The starting design is a 90-residue minibinder that lays an edge of its fold, strand 5 and helix 2, against a phosphotyrosine protein phosphatase I domain-containing protein from Chloroflexota. Every structure and outcome here is a computer prediction, and none has been confirmed by experiment.

Target sequence: MACYPGTCLPFVTCYDPNGGSTFMANILIVCTANICRSPVAEAILRDRLSNQGLDGWQVGSAGTWASAGQLASYYSVEIMAEQDLDITGHTSKPVDDKLLGESDLILCMELGHVEALKTEFPQYTSRIYPLSEMTGQLYSIHDPYGEPRPAYEKMVAELTQLIEDGLPRIIKLARNNEEKRLDGKGD

Starting binder: MEPAELLSERYGRMLLGRGDRYTYVLLDFEELRAYIYQSDRPPESEEEVEEEAVEVIVFYDREEEVRFLKHLRNIGFISDEVFERLLEAL

A model of the two together, with the target as the first chain:
């Protein structure tokens, strides 16, 4: 059996992915306001997971200082539409204990988001990472809010590259954490 | 839902909204900006729209601003009549 996450073998699975007993991880993307960056990252990640045959995996997003019910930013919507990804249905929401507890992997736009979440919710520390670490890097993704369109284009391109290059590690971490949660023995 | 109306025009700024909508848009043609206001009550002033905006959109140039106005018409926020009036103000 050649079933393991993040391998060089495409689409090798140990289980029937439609059988209801397969791993189906929950991933949460976090930024500050949940309007510019994390809705974009959410949509890109959801799309790329679907391309890997992981349609049953859940991806959401939230903000550390978000008001509920705000749409994704104008430029984020427009640029994503040009890439055939529709985020017009997005509404912002604040991070809370319920969202974090339901998540197997929590990916933050900024290093400061990581530190803030670990301080407030230390019980979820092992699930919280900056998105940049998925490619072996460690930096904060610039917030384009209040800047013209080119800043948003740069942000979308950066998130696209990080998610594509980091996808094997994202999948591996999310699966490992889901398995621990389902066993009831996860730390 | 009824389209937003041009509520005021002063000093290169135009406020779009309607009393039964919670979204208002303040267009600033001199600074190439738009302020998006969303609340369960109408703003008391243009200053409130600017200060309490949930999004500030900064346009690189007039062409980007026109694209935004087309967007507002395409999503039904403003009518064709209001759209043409805004174009005349550019």
């Amino acid at each position: 059996m050649a079933c393991y996450p993040g391998t060089c073998l495409p689409f090798v699975t140990c289980y029937d992915p439609n059988g209801g007993s397969t791993f189906m991880a929950n991933i949460l993307i976090v930024c500050t306001a949940n309007i510019c960056r994390s809705p974009v990252a959410e949509a890109i990640l959801r799309d790329r997971l679907s391309n890997q045959g992981l349609d049953g995996w859940q991806v959401g997003s939230a903000g550390t200082w978000a008001s509920a019910g705000q749409l994704a930013s104008y430029y984020s919507v427009e640029i994503m539409a040009e890439q055939d990804l529709d985020i017009t249905g997005h509404t912002s929401k604040p991070v809370d204990d319920k969202l974090l507890g339901e998540s197997d992997l929590i990916l933050c736009m900024e290093l400061g988001h990581v530190e803030a979440l670990k301080t407030e919710f230390p019980q979820y520390t092992s699930r919280i990472y900056p998105l940049s670490e998925m490619t072996g890097q460690l930096y904060s993704i610039h917030d384009p809010y209040g800047e013209p369109r080119p800043a948003y284009e740069k942000m979308v391109a950066e998130l696209t590259q990080l998610i594509e290059d980091g996808l094997p590690r994202i999948i591996k971490l999310a699966r490992n954490n889901e398995e621990k949660r389902l066993d009831g023995k996860g730390d | 839902m009824e389209p937003a109306e041009l509520l005021s025009e002063r000093y290169g700024r135009m406020l779009l909204g309607r009393g039964d909508r919670y979204t208002y848009v303040l267009l600033d043609f001199e600074e190439l900006r738009a302020y998006i206001y969303q609340s369960d009550r109408p703003p008391e002033s243009e200053e409130e729209v600017e200060e309490e905006a949930v999004e500030v959109i900064v346009f690189y140039d007039r062409e980007e601003e026109v694209r935004f106005l087309k967007h507002l018409r395409n999503i039904g926020f403003i009518s064709d009549e209001v759209f043409e009036r805004l174009l005349e103000a550019l």

Along binder strand 5, V54 rests on target Q70, and E55 lies against target S73 while hydrogen bonding to the backbone of target Y74. Binder I57 meets target Y74 and Y75, and its neighbours V56 and V58 make backbone hydrogen bonds to target Y145 and Y75, respectively. Binder V58 and Y60 reach the target loop around P148. From helix 2, E64 touches target R149, while F68 and H71 lean on target Y74. This is the first parent sequence, and any design that improves on its parent takes its place.

Q: Is predicted binding gained or reduced with Q38M, V56L, I57R and R67H?

A: Greatly reduced. The design has no reliable pose on the target. I57R is a plausible culprit, since it puts a long, charged side chain where a hydrophobic one lay against target Y74 and Y75, but its effect can't be separated from the other edits.

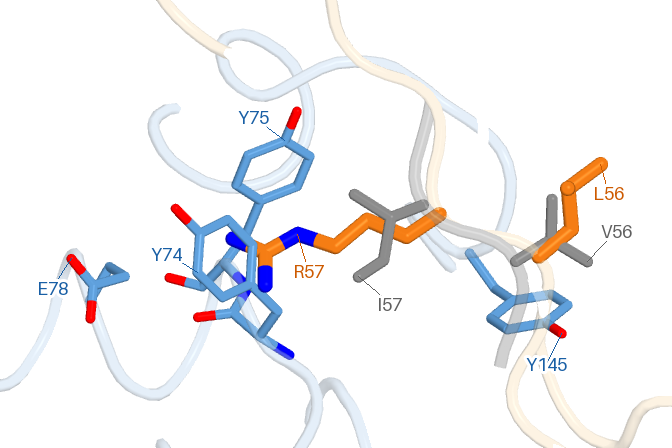
I57R and V56L laid onto the parent's pose near target Y74, Y75, E78 and Y145, with old side chains gray, new ones orange and target residues blue. Here and below, any dashes link polar atoms that lie close in one sampled model; the text follows the consensus of the predictions, so the two can differ.

Q: Any predicted binding penalty from E55D?

A: None; it's a large bonus. Aspartate keeps glutamate's contact with target S73 and its hydrogen bond to the target Y74 backbone, and adds a hydrogen bond to S73. Being one carbon shorter, it probably seats the same charge more neatly.

The surroundings shift too. Binder Q38 gains a backbone hydrogen bond to target Q70, the backbone bond to target Y145 passes from binder V56 to A53, and binder Y60 leaves target P148. E55D joins the parent sequence.

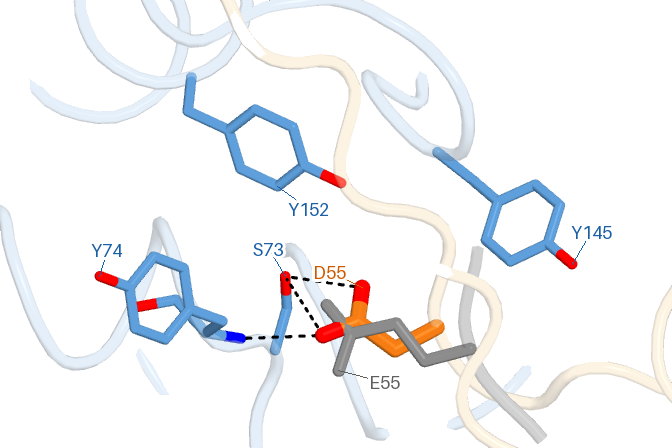
E55D with target S73, Y74, Y145 and Y152.

Q: Is the F68I design expected to bind the target worse?

A: Yes, far worse. This helix 2 position still touches target Y74, and binder Y60 even picks up target P148 and P150, so the contacts alone don't explain the drop. Perhaps a flat aromatic ring fits the tyrosine in a way that branched isoleucine cannot.

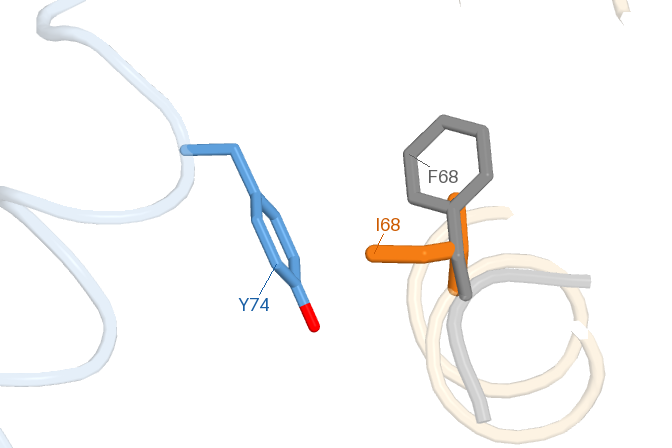
F68I beside target Y74.

Q: Is modelled binding lower or higher after A53E, V58I, E64D and F68V?

A: Much lower, with no dependable placement of the binder. In the parent, A53 bonds to target Y145, V58 and E64 bond to target Y75, and F68 lies on target Y74. Losing the F68 ring is already costly alone, so it may contribute, though any of these edits could share the blame.

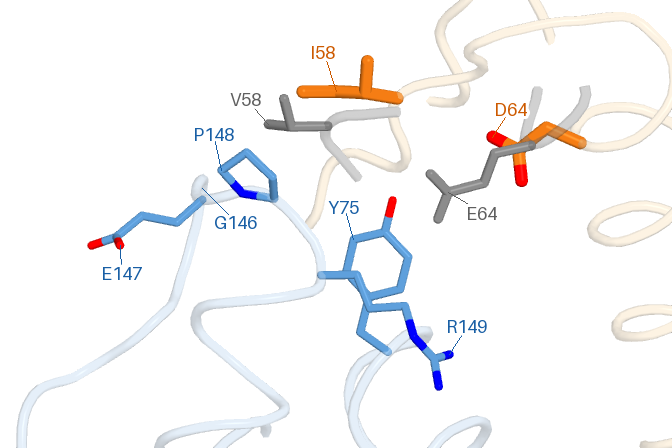
V58I and E64D with target Y75, G146, E147, P148 and R149.

Q: Does V56E weaken predicted binding?

A: Yes, it does. Like valine, glutamate lies against target Y145 and G146, and it adds a backbone hydrogen bond to Y145. The likely cost is that a charge becomes partly buried where a small hydrophobic group sat. Valine is also the better strand former.

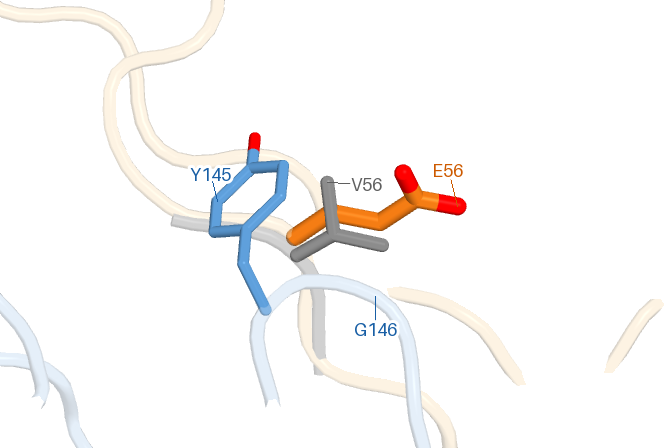
V56E against target Y145 and G146.

Q: Is computed binding gained or reduced with A53M, F59I, E64D and H71I?

A: Sharply reduced, and the pose is too uncertain to read. Binder F59 only grazes target Y75 in the parent, but A53 bonds to target Y145, E64 bonds to target Y75, and H71 rests on target Y74. Several supports change at once, and none can be singled out.

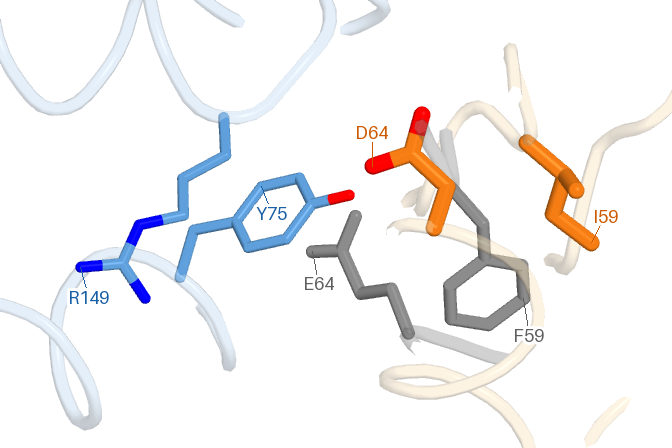
E64D and F59I near target Y75 and R149.

Q: Any binding penalty predicted for A53F?

A: Yes, a heavy one. This loop residue loses its backbone hydrogen bond to target Y145 and now only brushes it, while binder Q38 loses its backbone bond to target Q70. The bulky ring may keep the loop from approaching as closely as alanine allows.

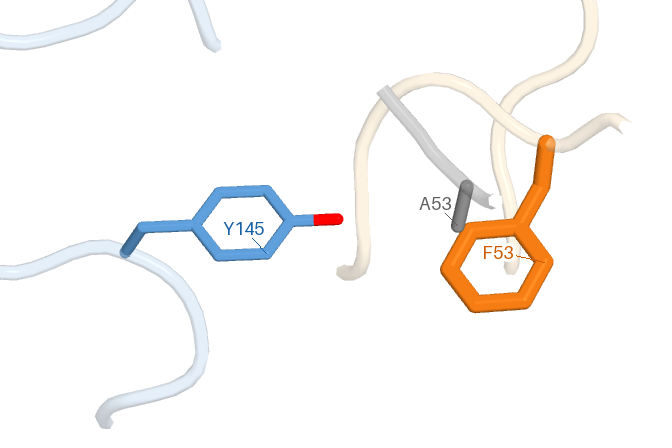
A53F next to target Y145.

Q: Is the D55F design predicted to bind the target worse?

A: Yes, much worse, and it finds no convincing position. Phenylalanine's side chain cannot make aspartate's hydrogen bonds to target S73 and the Y74 backbone, and it probably crowds a spot suited to a small polar group.

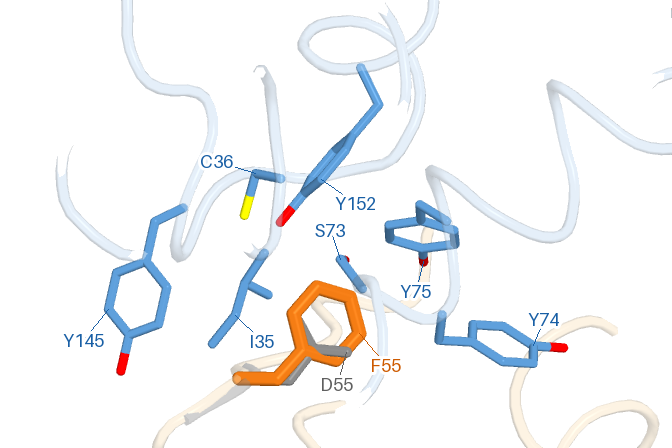
D55F laid onto the parent's pose among target I35, C36, S73, Y74, Y75, Y145 and Y152.

Q: Is predicted binding lower or higher after E64M?

A: Lower. From helix 2, methionine still touches target Y75 and also reaches target R149, but glutamate's hydrogen bond to Y75 is gone. Nonpolar contact seems a poor trade for that bond and for a negative charge near an arginine.

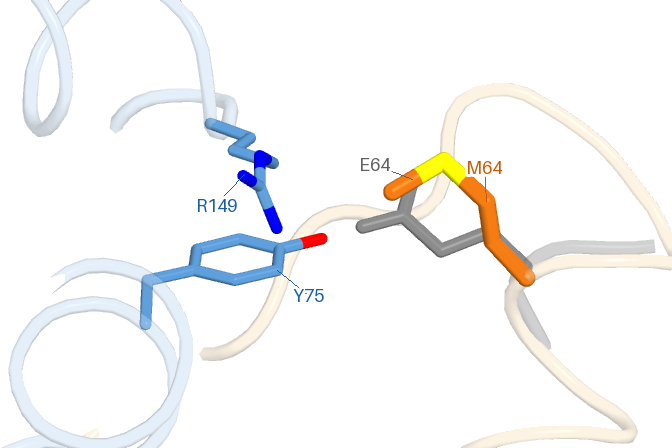
E64M with target Y75 and R149.

Q: Does V58Y weaken modelled binding?

A: Yes, severely. The backbone hydrogen bond to target Y75 survives, as does contact with target P148, but the residue now touches target G146 instead of E147, and binder V56 loses G146. These modest shifts don't fully account for the loss, though tyrosine may be too large to sit comfortably against this loop.

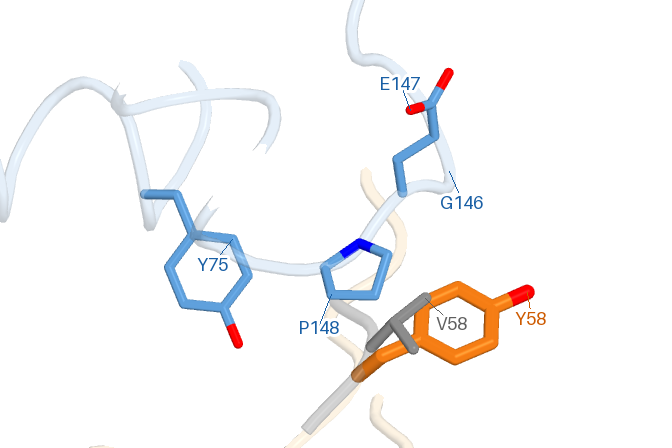
V58Y with target Y75, G146, E147 and P148.

Q: Is predicted binding gained or reduced with Y11G, M14Y, I57V and D61S?

A: Gained. Only position 57 has steady contact with the target, and the smaller valine still meets target Y74 and Y75. Elsewhere, binder Y60 settles onto target P148 and P150, while binder E64 lets go of target Y75. Trimming position 57 may let the strand seat differently, but the other edits could act through the binder's fold, so the credit stays with the group. All four enter the parent sequence.

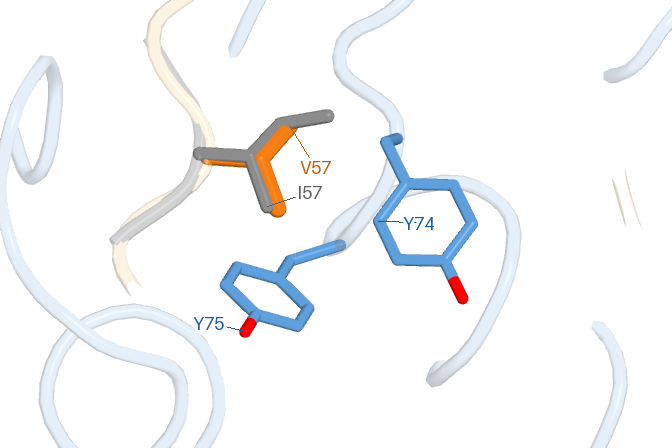
I57V against target Y74 and Y75.

Q: Any computed binding penalty from D55Y?

A: Yes, a large one, and no trustworthy pose emerges. Tyrosine has a hydroxyl, but at the far end of a big ring it is unlikely to replace aspartate's bonds to target S73 and the Y74 backbone. The result echoes D55F.

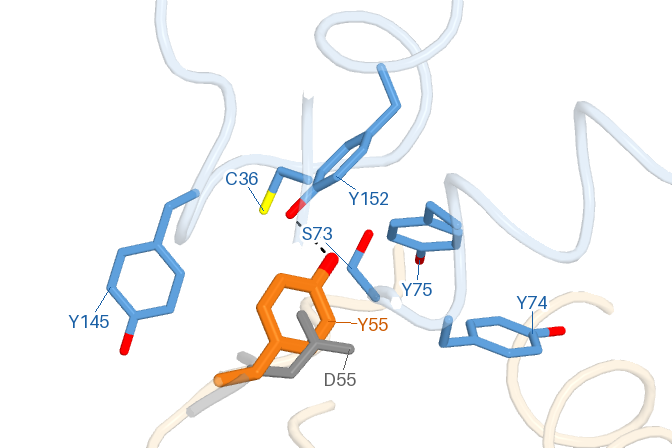
D55Y among target C36, S73, Y74, Y75, Y145 and Y152.

Q: Is the design with A53W, V58K, R67H and F68M expected to bind worse?

A: Yes, far worse, with its placement unresolved. In the parent, R67 forms a salt bridge with target E78, which the shorter, mostly neutral histidine would struggle to keep. The other edits add bulk by target Y145, put a charge against the target loop from G146 to P148, and take a ring away from target Y74. Each is a reasonable suspect.

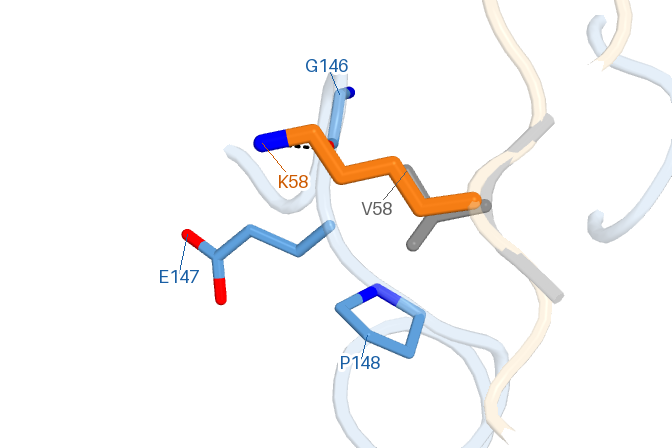
V58K beside target G146, E147 and P148.

Q: Is computed binding lower or higher after Q38I, A53P, V57I and F59L?

A: Much lower. On strand 4, Q38 hydrogen bonds with target Q70 and the L71 backbone, whereas isoleucine merely touches Q70. The other edited positions keep their contacts, though binder Y60 slips off target P150. The lost hydrogen bonds are the most visible explanation, but a rigid proline, the return of I57 or the change at 59 could also matter.

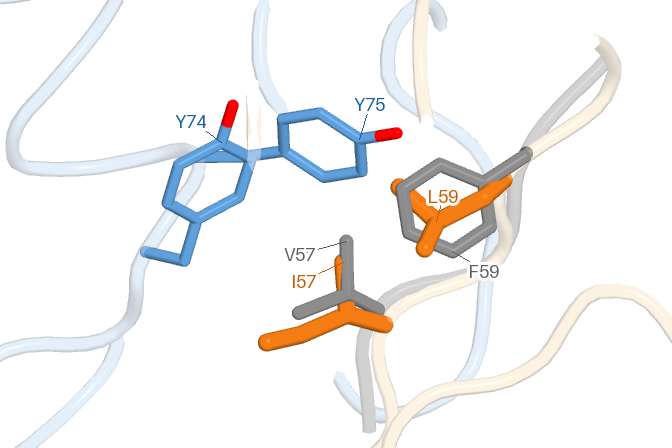
V57I and F59L with target Y74 and Y75.

Q: Does Y60E weaken predicted binding?

A: No, it strengthens it. Glutamate in this binder loop touches target P148 and P150 just as tyrosine does, so those contacts don't explain the gain. Its charge may complement nearby target R149, although no salt bridge appears. The edit is kept.

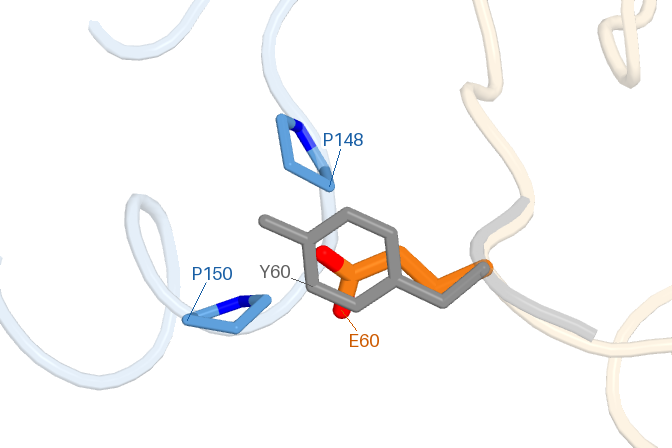
Y60E against target P148 and P150.

That design is the best overall, and it is predicted to bind far better than the start. It carries Y11G, M14Y, E55D, I57V, Y60E and D61S.

Final binder: MEPAELLSERGGRYLLGRGDRYTYVLLDFEELRAYIYQSDRPPESEEEVEEEAVDVVVFESREEEVRFLKHLRNIGFISDEVFERLLEAL

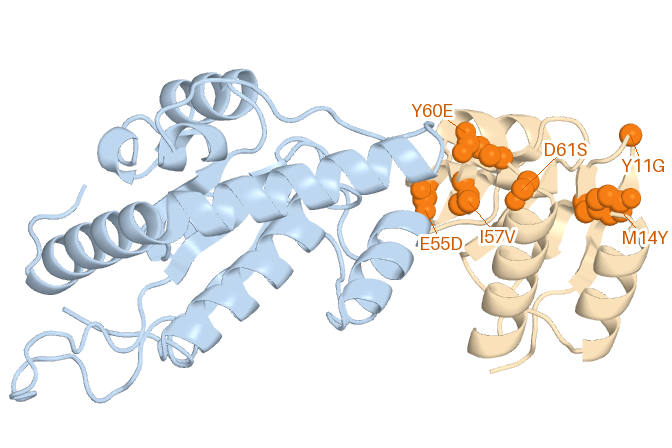
The final complex, with the target pale blue, the binder pale orange and side chains that differ from the start as orange spheres.

For this target, the predictions favor a strand of compact side chains running past target S73, Y74, Y75 and the loop from Y145 to P148. The clearest preference is aspartate at binder position 55, bonding to target S73 and the Y74 backbone. Around it, they favor alanine at 53 and valines at 56 and 58. Valine at 57 and a hydrogen-bonding glutamine at 38 also look useful, though that evidence comes from grouped edits.

Beyond the strand, the favored binder has phenylalanine at 68 against target Y74, glutamate at 64 by target Y75, and glutamate at 60 by target P148 and P150. It also keeps R67 paired with target E78 and H71 on target Y74, neither tested alone. The changes to avoid are aromatic bulk at binder positions 53, 55 or 58, a negative charge at 56, and loss of the acid at 64 or the ring at 68.